The target is a winged helix DNA-binding domain-containing protein from Bacillales: MQTIELSVQEIRNLRLCAQQLSVDTETQNISIEKILQTNCGVQAQYPSDAALALHVRMNNLTSKDLKQILIDERTIVRTWCMRGTLHFLAAEDFHWLIGLHGEVFIQKSKRRYEQLGIDEKLYEKCIDKLYLLFSQSESLTRDEVKDYLMTQGIKLEGQAPYHLLRRAALNGLICFGPDRKSEPTYVLVENWLKIKPQHLSKEEALHTLVRRYLEAYGPATLADLANWSGLPLKTIRQGWKSVSNEMIEVKNGEHRLYMLEEQFLSNKSKIIDSSVLLVPAYDTYLLGYQNRELILSPNAEKDVYRGGGLLRPAIVINGYIVGSWEIKHYQRRIEVRINALPEIVEPVQKEINLEVQRVGTFFGMPAELIL

The starting design is a 63-residue minibinder: MTRDEKEDIGLEAAKKLAKEFSASQFLLFFNEDFDSFDMVFFNKDGEQIDSAELFLDDGEIIF

Computed backbone of the complex, before any changes:
Amino acid sequence: MQTIELSVQEIRNLRLCAQQLSVDTETQNISIEKILQTNCGVQAQYPSDAALALHVRMNNLTSKDLKQILIDERTIVRTWCMRGTLHFLAAEDFHWLIGLHGEVFIQKSKRRYEQLGIDEKLYEKCIDKLYLLFSQSESLTRDEVKDYLMTQGIKLEGQAPYHLLRRAALNGLICFGPDRKSEPTYVLVENWLKIKPQHLSKEEALHTLVRRYLEAYGPATLADLANWSGLPLKTIRQGWKSVSNEMIEVKNGEHRLYMLEEQFLSNKSKIIDSSVLLVPAYDTYLLGYQNRELILSPNAEKDVYRGGGLLRPAIVINGYIVGSWEIKHYQRRIEVRINALPEIVEPVQKEINLEVQRVGTFFGMPAELIL
Amino acid sequence: MTRDEKEDIGLEAAKKLAKEFSASQFLLFFNEDFDSFDMVFFNKDGEQIDSAELFLDDGEIIF
């Protein structure tokens, strides 16, 4: 394996390029589907955060465009995946991604299923009935599923309907459908998607996951991939080994990172002159790494990474996370407040204001920078 | 209740439970449909040692 030594700034630049955060003419018209395919999804526990993450990487994305792709084109899907959290995924990747993650997070929920009285026999009966119901329906709310099962002699109490639906989604049976009066709905995947998702063997899926991760997050480590995916280290090590002959090692001090050689050769000559970004909470740049020393200012750490996996929106300057930001919504405008050290922000205040205007464009409102 | 206020409540509950479980780390996962957090707790070696849920609308914690 070839070893190269890079500066911290060179590593940051490679990561910005990998994550489609370096704006140039080659990425100007990248599609939502391509971003989701490359990044293996975007976390969507809060759909507005995911939409803004896509907006930061694209030209002229609106919330109406995202709704059209989700509901009409159905080339992307929302479901539980990496770390057991909700993601937007490229529809073609649905089966192999769920095939890797689903059972892991079902097993981690076994204690909760027992508390709710959902043993394996009851689950299997519910799934058989739900398959028939979803086959005859366009979309269903949680309450509609609960009510139907009650007519079938199955009474689910408390949070049992939610956990049943989540497990069915982790099995790959259902995914999120169109909201109805701001209430989530679910659909049968095999009837809903207009394209046929790719099926991969477990070995092919692990190989693909490792390549996709390195393409979007590299230079990175096996531990970074384990943290990002939520998969057991032993499971992903197999896939890592299968890709290792395509990797180079990137060294900086005691840091030993890996990336695809083809990606390094493609991106090493790209110049990033100055980069100021406002990324949303749970952005892929914020979630991608277990070891964040190369991209995270100590002064920003507690502010952006609140503990327990909770994240705030971040201001990123030349690939370095230096603070957080927040939005206040008024009737006809928004205010964007930056929380970062003044000496870091003052030299780039003009560039920050340009990014604040991009946030305004996303929300369709005038935006004002508040320092 | 704002998003930040919900997350503050979840973090305080998780910190308290981490002390009770002698955990060195924890993760929270927000369930928007239930207005609740799933919590998992780990020892210093990264092994999961316990879990809990917190429902914000009634303050109930479930082990």
């Amino acid at each position: 394996m070839q070893t190269i030594e890079l500066s911290v700034q060179e590593i940051r630049n490679l990561r910005l390029c990998a994550q489609q955060l370096s704006v140039d003419t080659e990425t100007q018209n990248i599609s939502i589907e391509k971003i989701l395919q490359t990044n293996c999804g975007v976390q969507a526990q809060y759909p507005s955060d995911a939409a803004l993450a896509l907006h930061v990487r694209m030209n002229n994305l609106t919330s109406k465009d995202l709704k059209q792709i989700l509901i009409d084109e159905r080339t992307i899907v929302r479901t539980w995946c990496m770390r057991g959290t909700l993601h937007f995924l490229a529809a073609e990747d649905f089966h192999w991604l769920i095939g890797l993650h689903g059972e892991v997070f079902i097993q981690k929920s076994k204690r909760r299923y027992e508390q709710l009285g959902i043993d394996e026999k009851l689950y299997e009966k519910c799934i058989d009935k739900l398959y028939l119901l979803f086959s005859q329906s366009e979309s269903l709310t949680r309450d509609e599923v609960k009510d139907y099962l009650m007519t079938q002699g199955i009474k689910l109490e408390g949070q049992a309907p939610y956990h049943l639906l989540r497990r069915a989604a982790l099995n790959g049976l259902i995914c999120f459908g169109p909201d109805r009066k701001s209430e989530p709905t679910y659909v049968l995947v095999e009837n809903w998607l207009k394209i046929k998702p790719q099926h991969l063997s477990k070995e092919e899926a692990l190989h693909t996951l490792v390549r996709r991760y390195l393409e979007a997050y590299g230079p990175a480590t096996l531990a970074d991939l384990a943290n990002w995916s939520g998969l057991p280290l032993k499971t992903i090590r197999q896939g890592w080994k299968s890709v290792s002959n395509e990797m180079i090692e990137v060294k900086n001090g005691e840091h030993r990172l890996y990336m695809l050689e083809e990606q390094f050769l493609s991106n090493k000559s790209k110049i990033i002159d100055s980069s100021v970004l406002l990324v949303p909470a749970y952005d892929t740049y914020l979630l991608g790494y277990q070891n964040r020393e190369l991209i995270l200012s100590p002064n920003a750490e507690k502010d952006v990474y609140r503990g327990g996996g909770l994240l705030r929106p971040a201001i990123v300057i030349n690939g370095y996370i230096v603070g957080s930001w927040e939005i206040k919504h008024y009737q006809r405008r928004i205010e964007v407040r930056i929380n970062a050290l003044p000496e870091i922000v003052e030299p780039v205040q003009k560039e920050i204001n340009l990014e604040v205007q991009r946030v305004g464009t996303f929300f369709g409102m005038p935006a004002e920078l508040i320092l | 209740m704002t998003r930040d206020e919900k997350e503050d409540i979840g973090l305080e509950a998780a910190k308290k439970l981490a002390k009770e479980f002698s955990a060195s780390q924890f993760l929270l996962f927000f369930n928007e449909d239930f207005d609740s957090f799933d919590m998992v707790f780990f020892n210093k070696d990264g092994e999961q040692i316990d879990s809990a849920e917190l429902f914000l609308d009634d303050g109930e914690i479930i082990f």

The site is rich in arginine. The binder's first helix faces target Y46, R306 and R312, and its first strand makes a backbone hydrogen bond to G308 in a glycine-rich target loop. The binder loop after that strand lies near target R142 and Y162, while the third strand meets target R111 and R112.

All structures and outcomes here are computed rather than measured, with each effect judged by comparing predicted interfaces. Each variant is built on the best design so far, the incumbent, and compared with it.

## Variant 1: E53Y

E53Y, in the third strand, is a predicted loss. The glutamate forms a salt bridge with target R112 and a hydrogen bond to H163. Tyrosine gives up both, though it still rests against R112 and reaches target Q159 and Y162. The new contacts apparently do not repay the lost polar pairing.

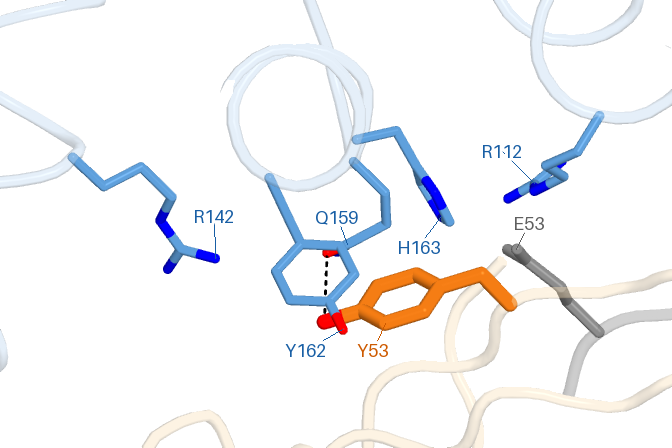
E53Y, with the old side chain gray, the new one orange, and target R112, Q159, Y162 and H163 among the residues in blue. Dashes in these pictures mark polar contacts in a single prediction; a bond that most other predictions lack is treated as absent in the text.

## Variant 2: L28R/F34L/D50T

With L28R/F34L/D50T, predicted binding is far weaker. In the incumbent, first-strand L28 lies against target G308 and L310, loop residue F34 against target R142, Q159 and Y162, and third-strand D50 pairs with target R111. The variant cannot be placed reliably, so no single swap can be blamed.

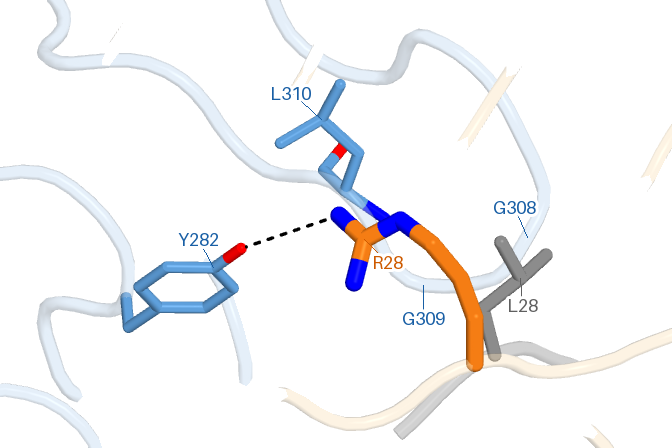
L28R near target Y282, G308, G309 and L310.

## Variant 3: D4N

The predicted effect of D4N, in the first helix, is negative. Aspartate pairs with target R312 but sits close to the like-charged target E326. Asparagine hydrogen-bonds to E326 and loses the salt bridge, and those of binder E7 and E53 also disappear. The charge seems worth more than the repulsion costs.

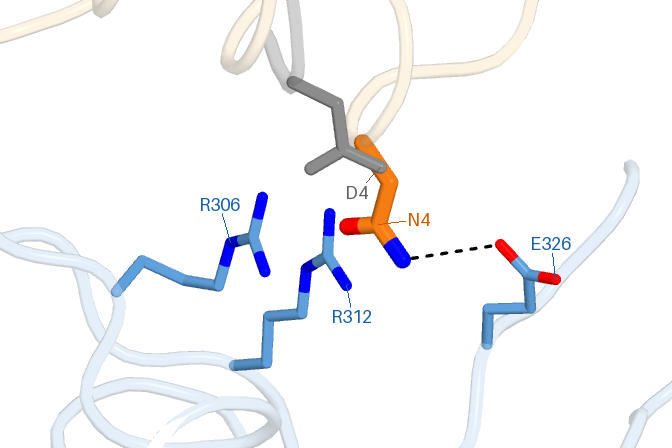
D4N with target R306, R312 and E326.

## Variant 4: E7I/F29E/F63S

E7I/F29E/F63S brings a large predicted loss. Helix residue E7 pairs with target R306 and hydrogen-bonds to target Y46 and Y282. Strand residue F29 covers target T85, and the backbone of terminal F63 bonds to target Q115. Removing the helix charge or the aromatic packing could hurt, but the variant's placement is too uncertain to tell.

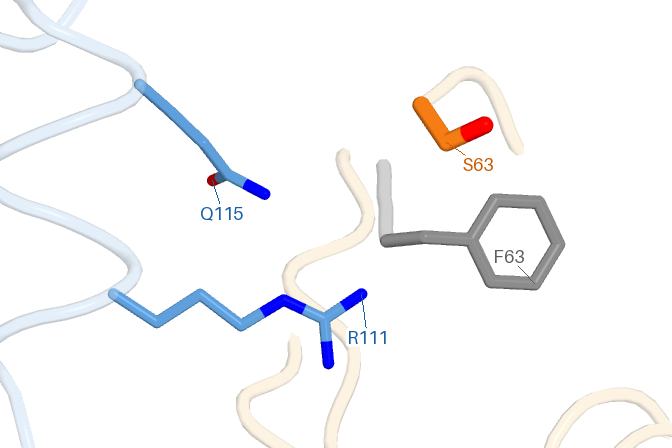
F63S near target R111 and Q115, with the variant laid onto the earlier design's pose.

## Variant 5: F30L

F30L, in the first strand, is predicted to bind more weakly. Leucine still touches target Y46, but the backbone hydrogen bond to target Q45 is gone. The ring may hold the strand where that bond can form.

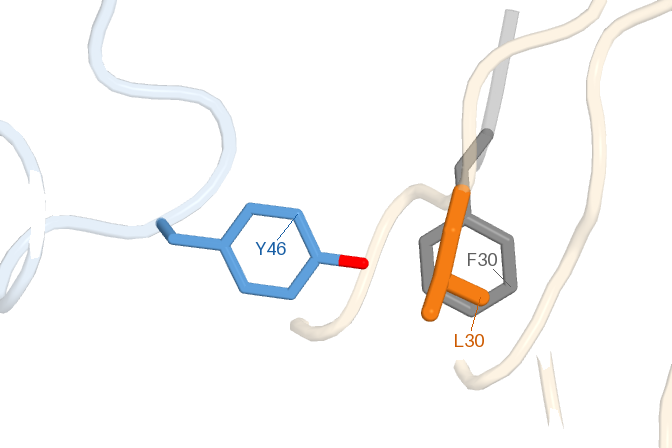
F30L beside target Y46.

## Variant 6: F29Y

F29Y is predicted to be harmless, with no clear gain, so the incumbent stays. Either ring rests on target T85, suggesting room for the hydroxyl. Elsewhere, binder D38 gains a hydrogen bond to target Y162, and binder L11 loses touch with target R306.

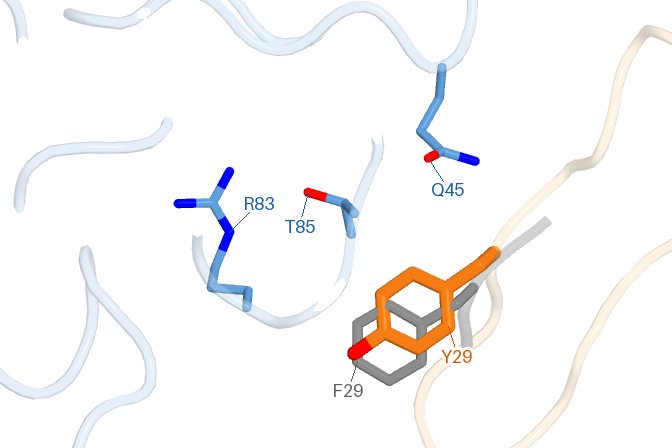
F29Y with target Q45, R83 and T85.

## Variant 7: F26D/F29Y/D33A

Together, F26D/F29Y/D33A are predicted to be harmful. In the first strand, F26 lies against target G308, which aspartate hardly reaches. Y29 keeps the contact with target T85, and loop residue A33 the one with target P184. Since F29Y alone is neutral, the lost ring at 26 or the lost acid at 33 is the likelier cause.

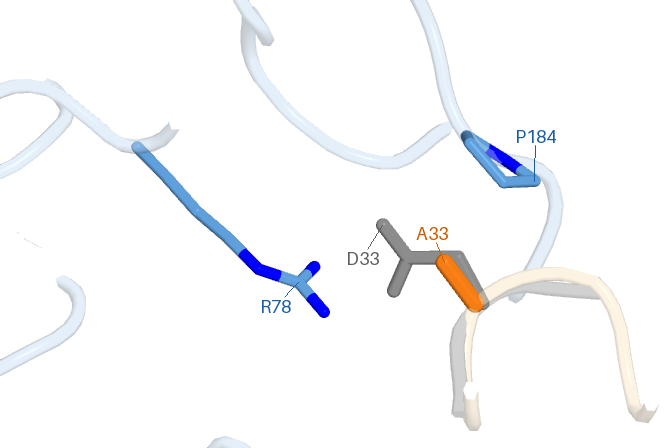
D33A near target R78 and P184, with the old binder laid onto the new pose.

## Variant 8: F34L

F34L alone is a predicted gain and becomes the incumbent. Leucine keeps the loop against target Q159 and Y162 but no longer meets target R142. A smaller side chain may fit more easily, though the contacts do not establish why. This points to L28R or D50T as the trouble in variant 2.

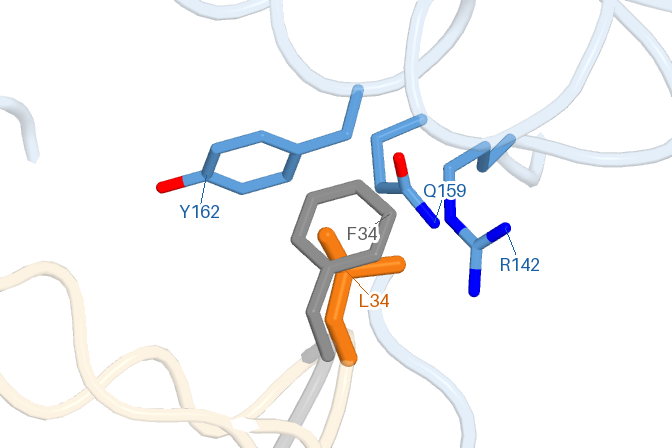
F34L with target R142, Q159 and Y162.

## Variant 9: L27H/L28Y/L34E

The predicted effect of L27H/L28Y/L34E is strongly negative. Binder position 27 only grazes the target with either residue. Y28 keeps the backbone bond to target G308 but leaves target L310, and E34 trades packing against target Q159 and Y162 for a salt bridge with R142. The binder shifts, gaining contacts with target R312 but losing bonds to target R306, Q45 and Y162. Leucine packing may matter more than added charge pairs, though the swaps are not separated.

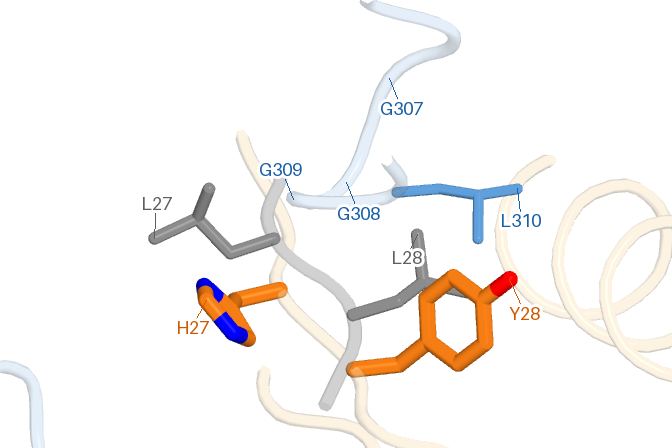
L28Y and L27H along target G307, G308, G309 and L310.

## Variant 10: E7D/F29Y/D33F

E7D/F29Y/D33F is predicted to bind more tightly, and all three swaps join F34L in the new incumbent. The shorter acid at 7 keeps its contacts with target R306 and L310, and Y29 stays on target T85.

The largest change is at binder position 33. In the F34L design, aspartate there pairs with target R142 and touches Y162. Phenylalanine instead nestles among target W80, L86, Y162, F176 and P184, with a backbone hydrogen bond to R142. Filling this hydrophobic pocket plausibly drives the gain, but no variant isolates it.

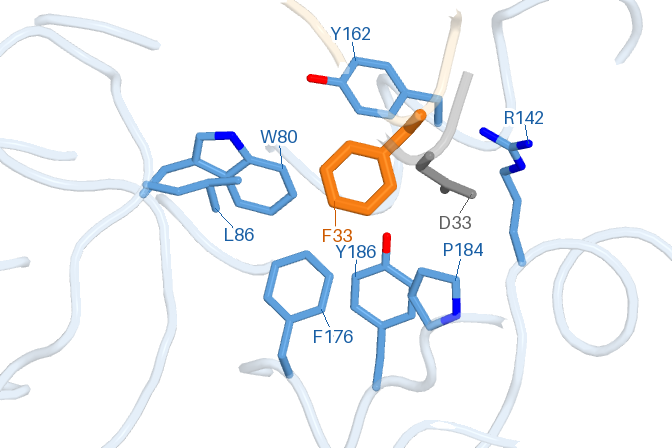
D33F among target W80, L86, R142, Y162, F176, P184 and Y186.

## Variant 11: D7H

Predicted binding is much weaker with D7H. Histidine stays against target L310 and hydrogen-bonds to target Y46, but lacks the salt bridge to target R306. The binder moves, and its F33 loses contacts with target W80, Y162 and R142. The acid therefore seems to help position the whole binder.

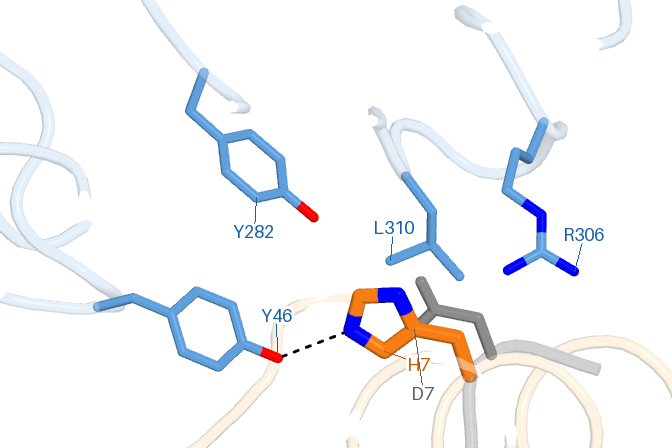
D7H with target Y46, Y282, R306 and L310.

## Variant 12: N31M

N31M, in the first strand, leaves predicted binding about the same and is not kept. Methionine lies against target Y162 without asparagine's hydrogen bond. Binder E32 exchanges its salt bridge with target R78 for contact with target Y46, binder F33 leaves target W80 and L86, and binder E53 gains a bond to target H163. These changes may roughly cancel.

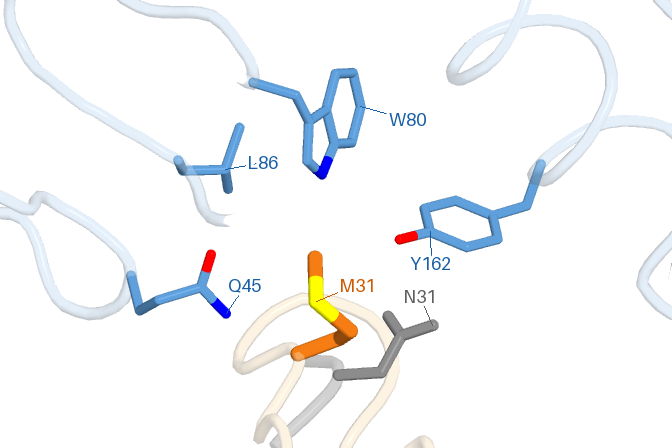
N31M with target Q45, W80, L86 and Y162.

## Variant 13: D7M/F33M/S51E

D7M/F33M/S51E is predicted to be very harmful. It removes the acid facing target R306 and the ring in the pocket, and adds a charge in the third strand, where S51 only brushes target R111. No dependable pose emerges. Variant 11 suggests that losing the acid could be enough.

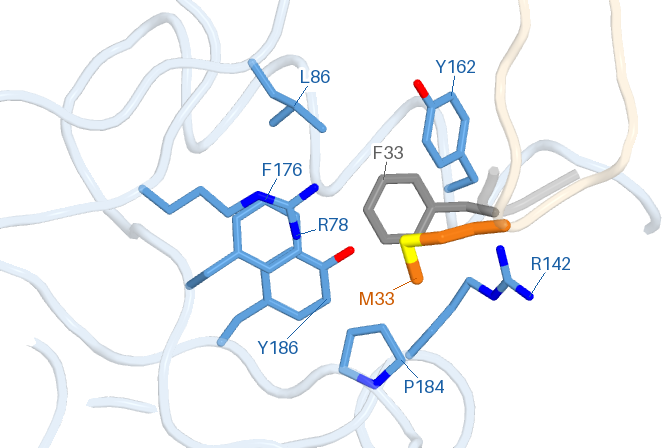
F33M near target L86, R142, Y162, F176 and P184, with the variant laid onto the earlier design's pose.

## Variant 14: F30L on a new background

Repeated on the present incumbent, F30L gives a large predicted loss. Again leucine touches target Y46 but loses the backbone bond to target Q45. This time the binder shifts: despite some new contacts, its L11 leaves target R306 and G307, and its N31 loses the bond to target Y162. Both results suggest that the ring helps seat the strand.

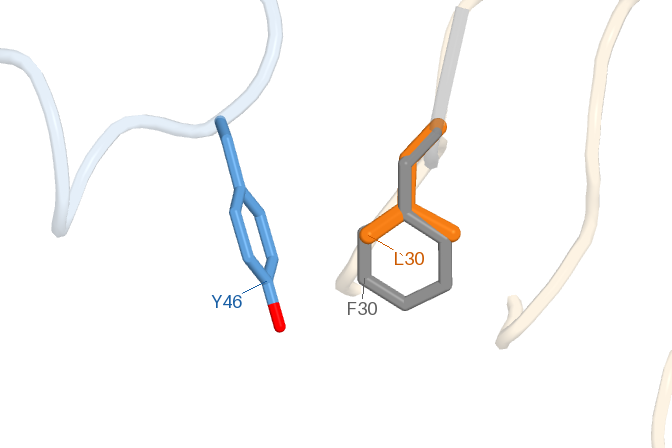
F30L beside target Y46, with the old binder laid onto the new pose.

## Variant 15: D7E/L11F/L28Q

D7E/L11F/L28Q is predicted to bind far more weakly, and its position on the target is uncertain. In the incumbent, D7, L11 and L28 all touch target L310. Earlier designs accommodate glutamate at 7, so suspicion falls on the bulkier ring at helix position 11 or the polar side chain at 28.

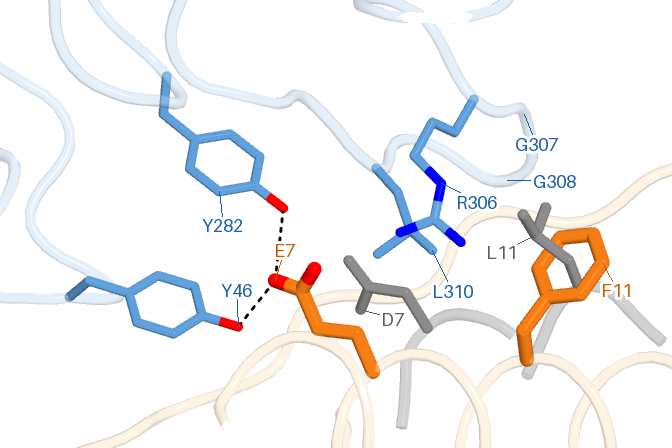
L11F and D7E near target Y46, Y282, R306, G307, G308 and L310.

## What the target wants

The best design is variant 10, which carries E7D/F29Y/D33F/F34L and has a confidently modelled interface and far stronger predicted binding than the start: MTRDEKDDIGLEAAKKLAKEFSASQFLLYFNEFLDSFDMVFFNKDGEQIDSAELFLDDGEIIF

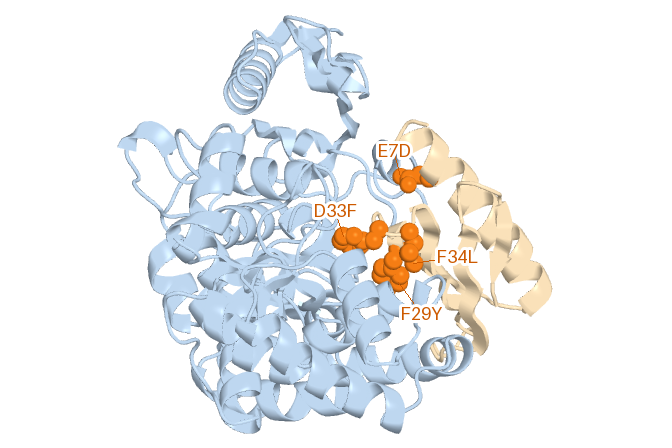
The final complex, with the target pale blue, the binder pale orange and the side chains that differ from the start as orange spheres.

The predictions favor acids facing the target's arginines: binder D4, D7 and D8 at R306 and R312, E53 at R112, D50 at R111 and E32 at R78. Single swaps support this at 4, 7 and 53, while the rest is read from contacts.

They also favor phenylalanine at binder position 30, against target Y46, and leucine over phenylalanine at 34. Combined swaps suggest a ring at 33 for the hydrophobic pocket, and leucines at 11 and 28, with F26 nearby, against the target's glycine-rich loop. Position 29 accepts phenylalanine or tyrosine, and 31 asparagine or methionine.

The changes to avoid, on these predictions, are replacing the paired acids, even for a new hydrogen bond, removing the ring at 30, and probably putting polar or bulkier side chains at 11 and 28.